# A nanobody interface with vibriobactin-specific isochorismatase

The starting design is a 120-residue nanobody that meets vibriobactin-specific isochorismatase with all three CDR loops and part of its framework. All structures and binding effects described here are computational predictions, not measurements.

Target sequence: MARKVQAAGSLVSRDDCVLIVIDVQEKLMPVISGKKEVAENVIRLARFAGIAGIPVVITEQEKLGPTLPEVKKELAAVRPIPKVHFNCFSCKEFQDEISRIDRPTLILAGVEAHICVLQTALHGLGEYEVHVVSDAVSSRAPDNRKTALERMKQYGATITSTEMFIYEILRKAGTDEFRATLPLVK

Starting nanobody: EVQLLESGGGEVQPGGSLRLSCAASGFTLGRKVMSWYRQAPGKQREWVSVINRRGSTNYAESVKGRFTISRDNAKNTLYLQMSSLRAEDTAVYYCAKLKAFDDSGVIFYWGQGTLVTVKP

Numbering runs sequentially along each chain, without an antibody scheme, and residues belong to the binder unless marked as the target's. In CDR1, R31 rests on target V5. In CDR2, R53 lies against target E127, Y128 and E129, R54 hydrogen-bonds to target Q6 and S10, and N52 and N58 reach target G156 and K153, respectively. Framework W47 touches target Q154. CDR3 sets L98, F101, V106 and F108 against a helical surface that includes target L122, H123, L125 and Y155.

Each mutant is built from and compared with the reference, the best design so far.

## The CDR3 and CDR2 contacts

The mutant with K to L at position 99 and F to L at position 101 is predicted to bind worse. K99 has no stable partner, and its replacement only grazes target G126. L101 keeps target Q119 and H123, adding a backbone hydrogen bond to the latter, but loses target L122. Either change could be responsible, and neither is kept.

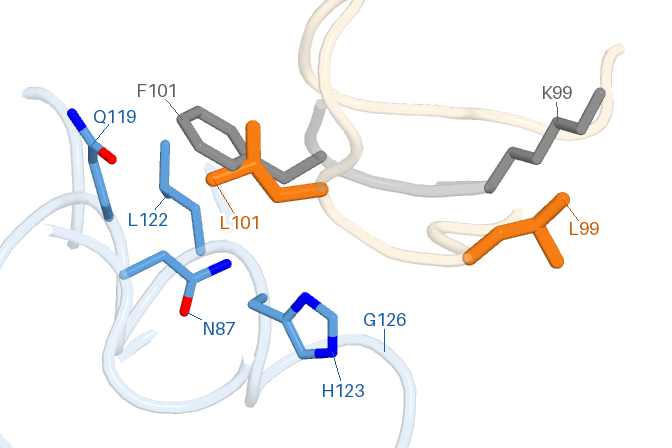
F to L at position 101 and K to L at position 99, with old side chains gray, new ones orange, and target residues, including L122, H123 and G126, blue. In every panel, a dashed line is a polar contact in that particular model; the description keeps to bonds found in a majority of the models.

With R to H at position 54 and N to Q at position 58, predicted affinity falls. Histidine hydrogen-bonds to target E129 but gives up arginine's bonds to target Q6 and S10. Q58 adds bonds to the target backbone at K153 and A157, which apparently do not compensate. The starting design remains the reference.

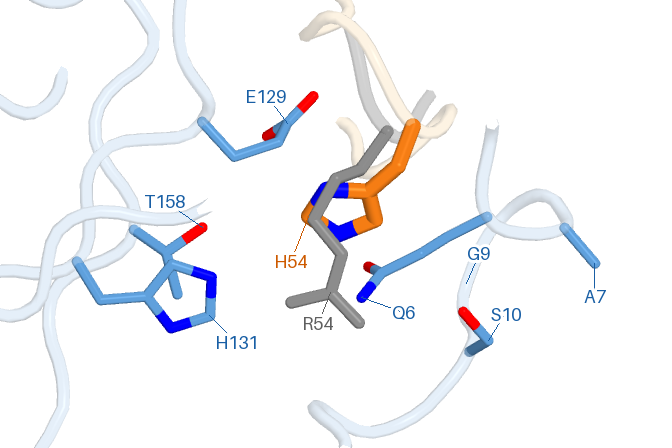
R to H at position 54, beside target Q6, S10 and E129.

Changing N to L at position 52 and R to H at position 54 lowers predicted binding sharply. The mutant cannot be placed reliably on the target, so its contacts are unknown. Leucine has no amide to bond with the backbone of target G156, which may compound the loss of arginine's reach.

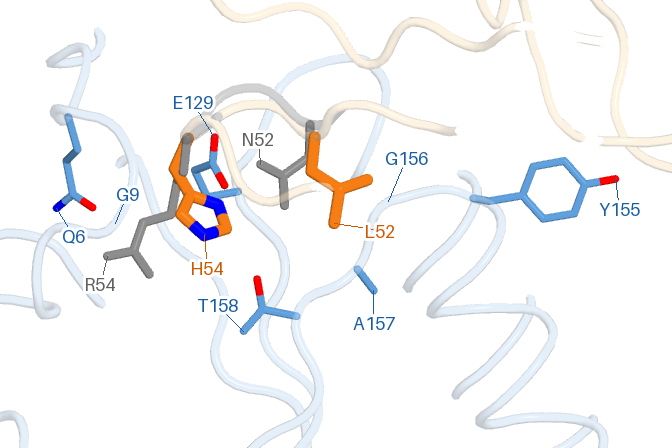
N to L at position 52 and R to H at position 54, overlaid on the earlier design's pose near target Q6, E129 and G156.

For R to V at position 53 with N to D at position 58, the prediction is a gain in affinity. Valine gives up target E127 and Y128 but keeps target E129, while D58 still lies against target K153, whose charge may suit it. V33 and V50 now reach target G156 and Q154, respectively, suggesting a closer fit. This mutant becomes the reference.

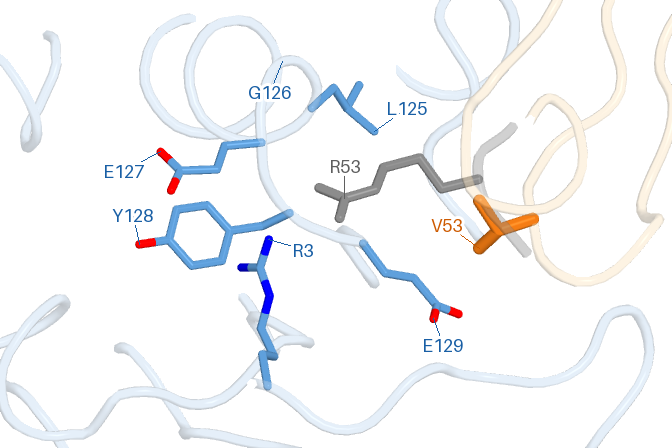
R to V at position 53, beside target E127, Y128 and E129.

Should the binder carry K to Y at position 32 and V to R at position 53, its affinity is expected to fall. Y32 only brushes target G126, where lysine has no lasting contact. The restored arginine hydrogen-bonds to the target backbone at R3, K4 and E127, but perhaps these bonds do not repay the cost of confining a long, charged side chain. V53 stays.

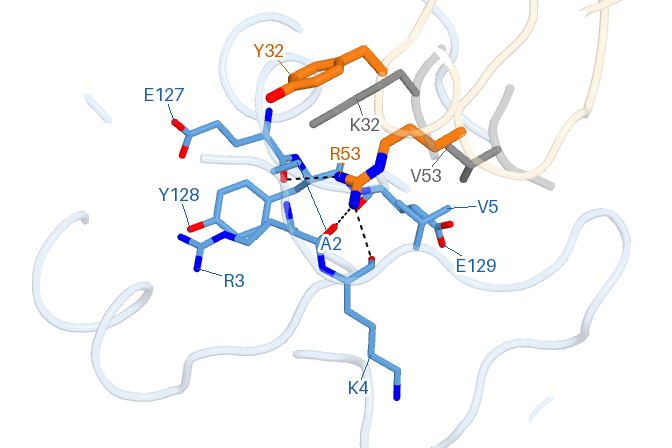
K to Y at position 32 and V to R at position 53, with target R3, K4 and E127.

The mutant with D to N at position 58 and F to P at position 101 is predicted to bind far worse and has no dependable pose. In the reference, D58 touches target K153, and F101 covers target L122 and H123. Proline removes that aromatic surface and restricts the backbone, which could distort CDR3.

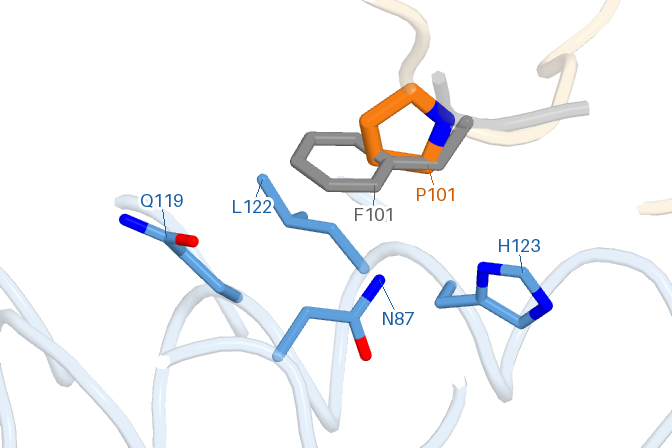
F to P at position 101, near target Q119, L122 and H123.

With R to W at position 54 and V to I at position 106, predicted affinity drops steeply, and the binder's placement becomes uncertain. R54 ties the target's S10 and L11 backbone to a salt bridge with target E129, a role that neutral, rigid tryptophan is unlikely to fill. Added bulk at position 106, against target Y155, may also contribute.

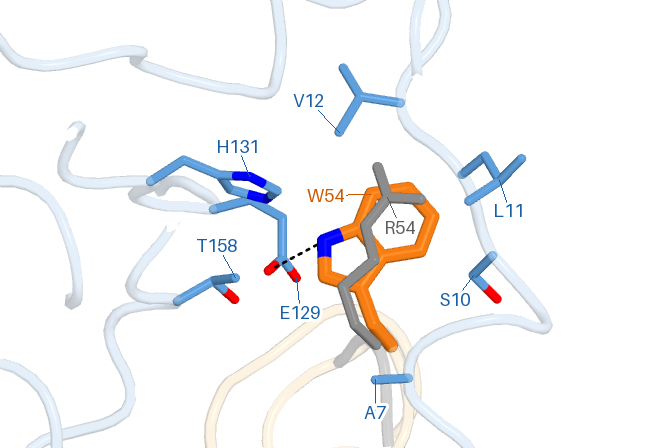
R to W at position 54, among target S10, L11, V12 and E129.

Here D to N at position 58 with F to L at position 101 raises predicted binding, and both changes are carried forward. N58 only skims target K153 and Q154. L101 trades target L122 for target N87 and Q119, retains target H123 and hydrogen-bonds to it through its own backbone. The earlier proline mutant differs only at this position, so leucine is clearly favored over proline. Its poorer showing alongside L99 suggests that context matters.

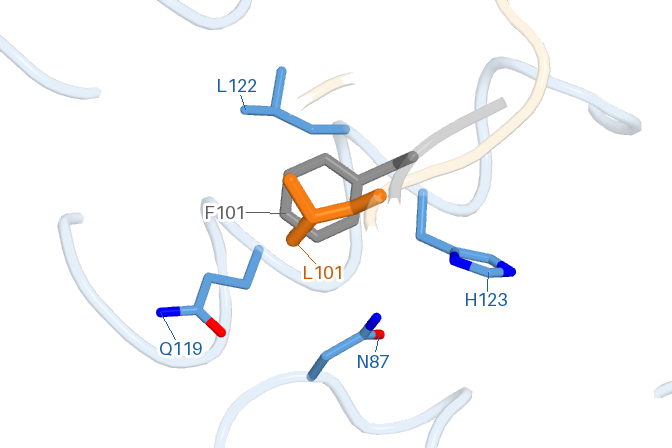
F to L at position 101, with target N87, Q119, L122 and H123.

## CDR1 and the contacts around target G126 and E129

The prediction for K to Y at position 32 with A to G at position 100 is higher affinity. Position 32 exchanges a recently acquired salt bridge with target E127 for packing against target R3, whose flat guanidinium group can suit an aromatic ring. G100, like alanine, scarcely meets the target, but its flexibility may help L98 make its new contact with target G126. Although N52 and R54 lose bonds to the target backbone, this mutant becomes the reference.

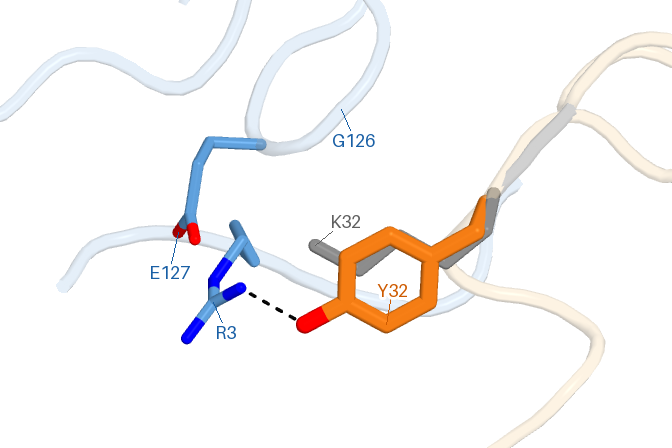
K to Y at position 32, near target R3, G126 and E127.

If the binder takes R to K at position 54 and L to P at position 98, its affinity is expected to fall greatly. No trustworthy pose emerges. Lysine preserves the charge but offers fewer hydrogen-bond donors, and proline may bend the segment that rests on target L125 and G126.

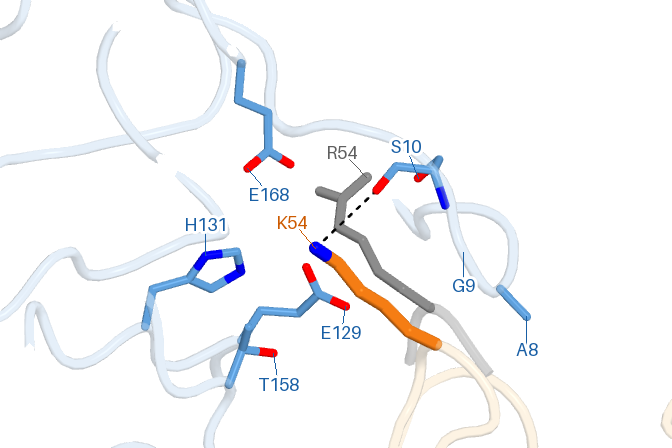
R to K at position 54, near target G9, S10 and E129.

The mutant with K to T at position 97 and G to W at position 100 binds far worse in the prediction. Threonine loses lysine's hydrogen bond to the backbone of target G126, while tryptophan presses on target L122, which glycine hardly reaches. The binder shifts, possibly to accommodate the ring, and loses the R31, V33 and N52 contacts with target R3, G156 and T158, respectively.

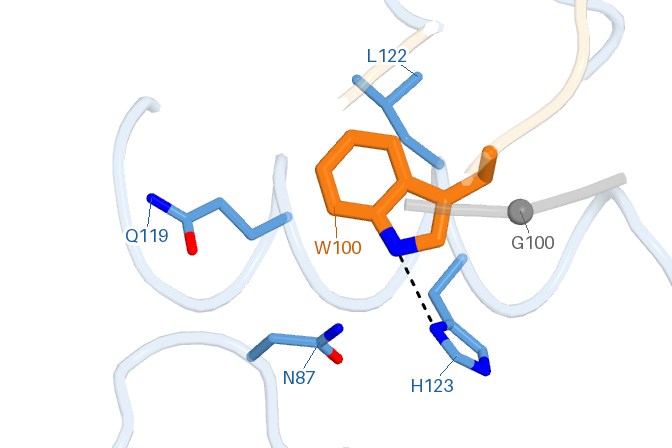
G to W at position 100, beside target L122 and H123.

With R to F at position 31 and R to K at position 54, computed affinity falls markedly. F31 retains target R3 and V5 and adds target K4. K54 keeps the salt bridge to target E129 but lacks arginine's hydrogen bonds to target S10 and L11. Charge alone therefore seems insufficient at position 54, though F31 may share the cost.

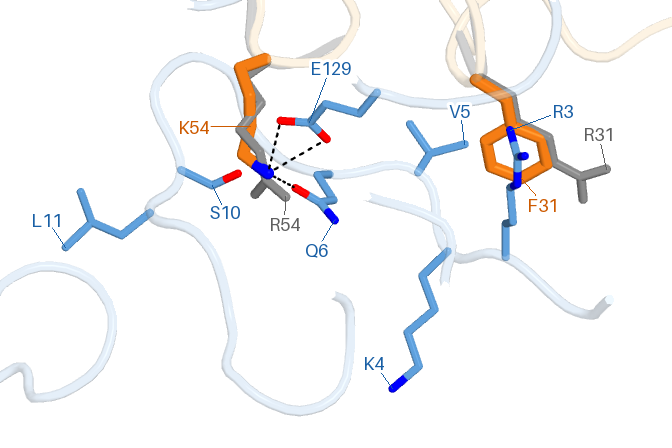
R to F at position 31 and R to K at position 54, with target R3, V5, S10 and E129.

Changing G to L at position 30 and R to S at position 31 keeps predicted binding about steady. L30 takes over the packing on target V5 that position 31 gives up, and S31 hydrogen-bonds to target R3. The contacts appear to be redistributed without net benefit, and the reference is unchanged.

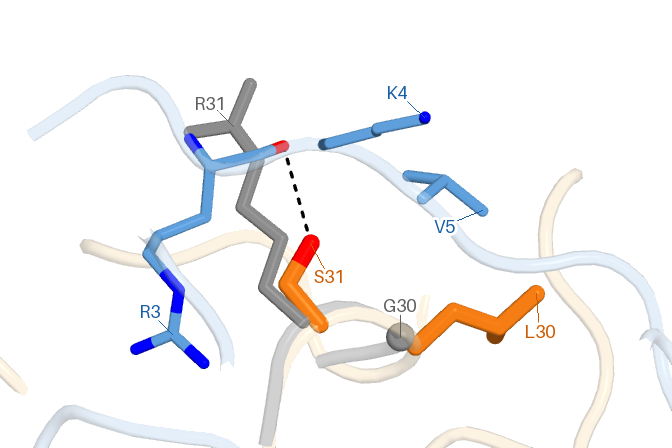
G to L at position 30 and R to S at position 31, along target R3, K4 and V5.

For R to K at position 31 with L to F at position 98, the prediction is a large loss of affinity. K31 preserves the contacts with target R3 and V5. F98 extends beyond target L125 and G126 to target L122 and Y155, but K97 loses its bond to target G126 and L101 leaves target N87. The larger ring may be displacing its neighbors.

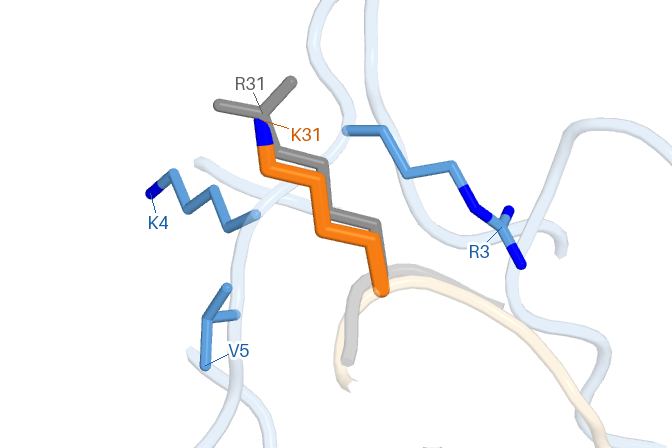
R to K at position 31, beside target R3, K4 and V5.

Should the binder carry G to F at position 30 and Y to Q at position 32, a steep fall in affinity is expected. F30 engages target V5 no more than glycine does, and Q32 abandons target R3 for a glancing contact with target G126. Lost aromatic packing is a plausible cause, as is unused bulk at position 30.

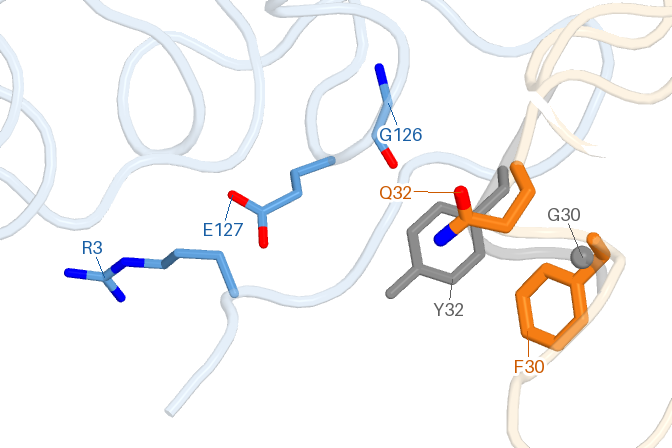
G to F at position 30 and Y to Q at position 32, with target R3, G126 and E127.

## The target's helical surface and its edges

The mutant with V to H at position 50 and N to H at position 58 is predicted to bind worse. Where valine makes only light contact, H50 lies against target Q154 and G156 and bonds to the former's backbone, while H58 remains peripheral. However, W47, L98 and L101 lose target Q154, G126 and N87, respectively, so the local gain may unsettle the wider fit.

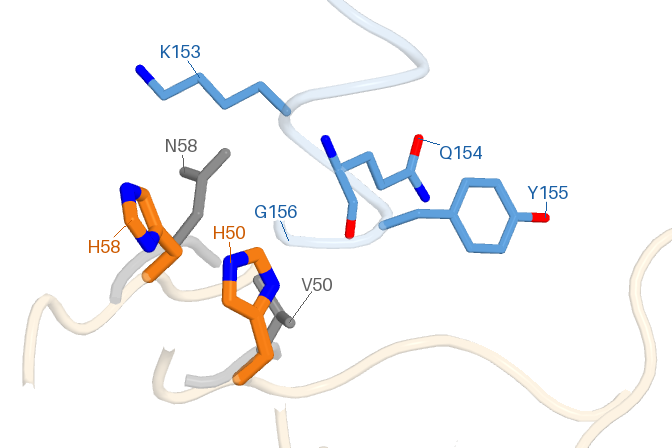
V to H at position 50 and N to H at position 58, near target K153, Q154 and G156.

With N to G at position 52 and L to W at position 101, modelled affinity declines sharply. Glycine forfeits the hydrogen bond to target T158. Tryptophan touches target Q119 and L122 but loses target N87 and H123, suggesting it is too large for leucine's place. The bond from K97 to target G126 also disappears.

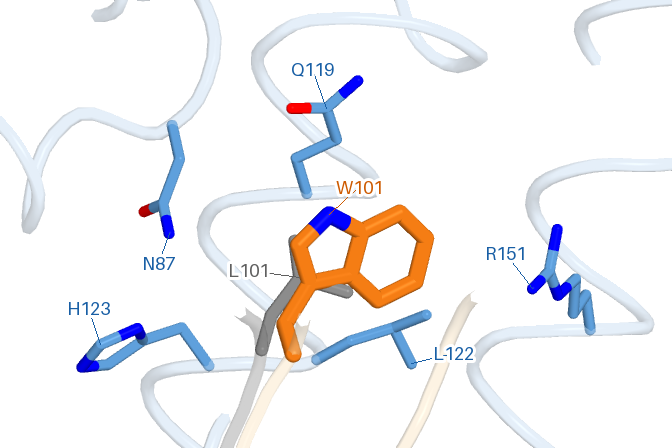
L to W at position 101, among target N87, Q119, L122 and H123.

Here G to R at position 30 with L to V at position 98 lowers predicted binding. R30 settles against target V5, and V98 retains leucine's partners, target L125 and G126. R31 loses target R3, but otherwise the contacts do little to explain the decline.

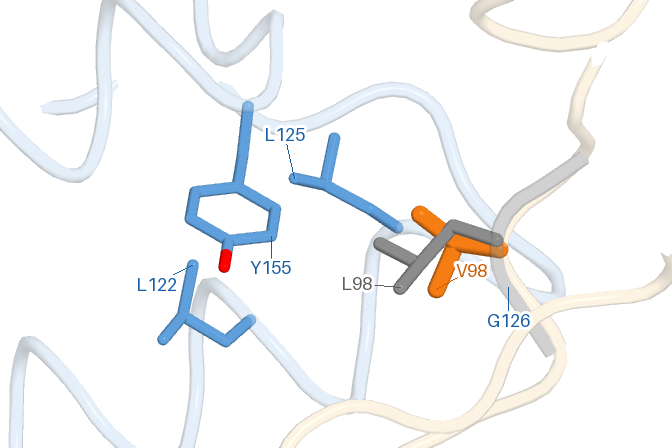
L to V at position 98, near target L122, L125 and G126.

## What the target favors

The best design overall carries K to Y at position 32, R to V at position 53, A to G at position 100 and F to L at position 101, with position 58 back at asparagine. It is predicted to bind far better than the start, through a confidently modelled interface.

Final nanobody: EVQLLESGGGEVQPGGSLRLSCAASGFTLGRYVMSWYRQAPGKQREWVSVINVRGSTNYAESVKGRFTISRDNAKNTLYLQMSSLRAEDTAVYYCAKLKGLDDSGVIFYWGQGTLVTVKP

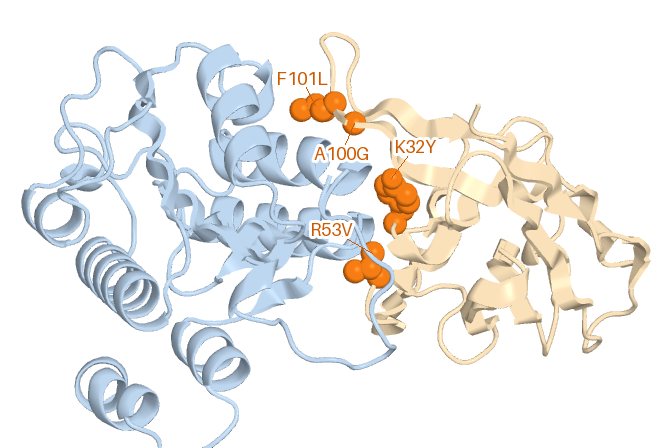
The final complex, with the target pale blue, the binder pale orange and side chains that differ from the start as orange spheres.

The predictions favor arginine at position 54, joining the target's Q6 to V12 loop to its E129. Every mutant replacing it fares worse, although each carries a second change. Nearby, they favor a compact V53 and a polar N52 that bonds to target T158.

In CDR3, the preferred arrangement has medium-sized aliphatic side chains, with L98 on target L125 and G126 and L101 on target N87, Q119 and H123. K97 bonds to the target backbone, position 100 stays small, and V106 and F108 cover target Y155. Elsewhere, aromatic Y32 meets target R3, and V33 and W47 rest on target G156 and Q154. Positions 30 and 31 tolerate at least one alternative pairing against the target's N-terminal loop.

Because the changes come in pairs, most individual preferences remain inferences. Within that limit, the predictions argue against proline at positions 98 and 101, large rings at positions 98, 100 and 101, and new contacts gained at the expense of those that seat the rest of the binder.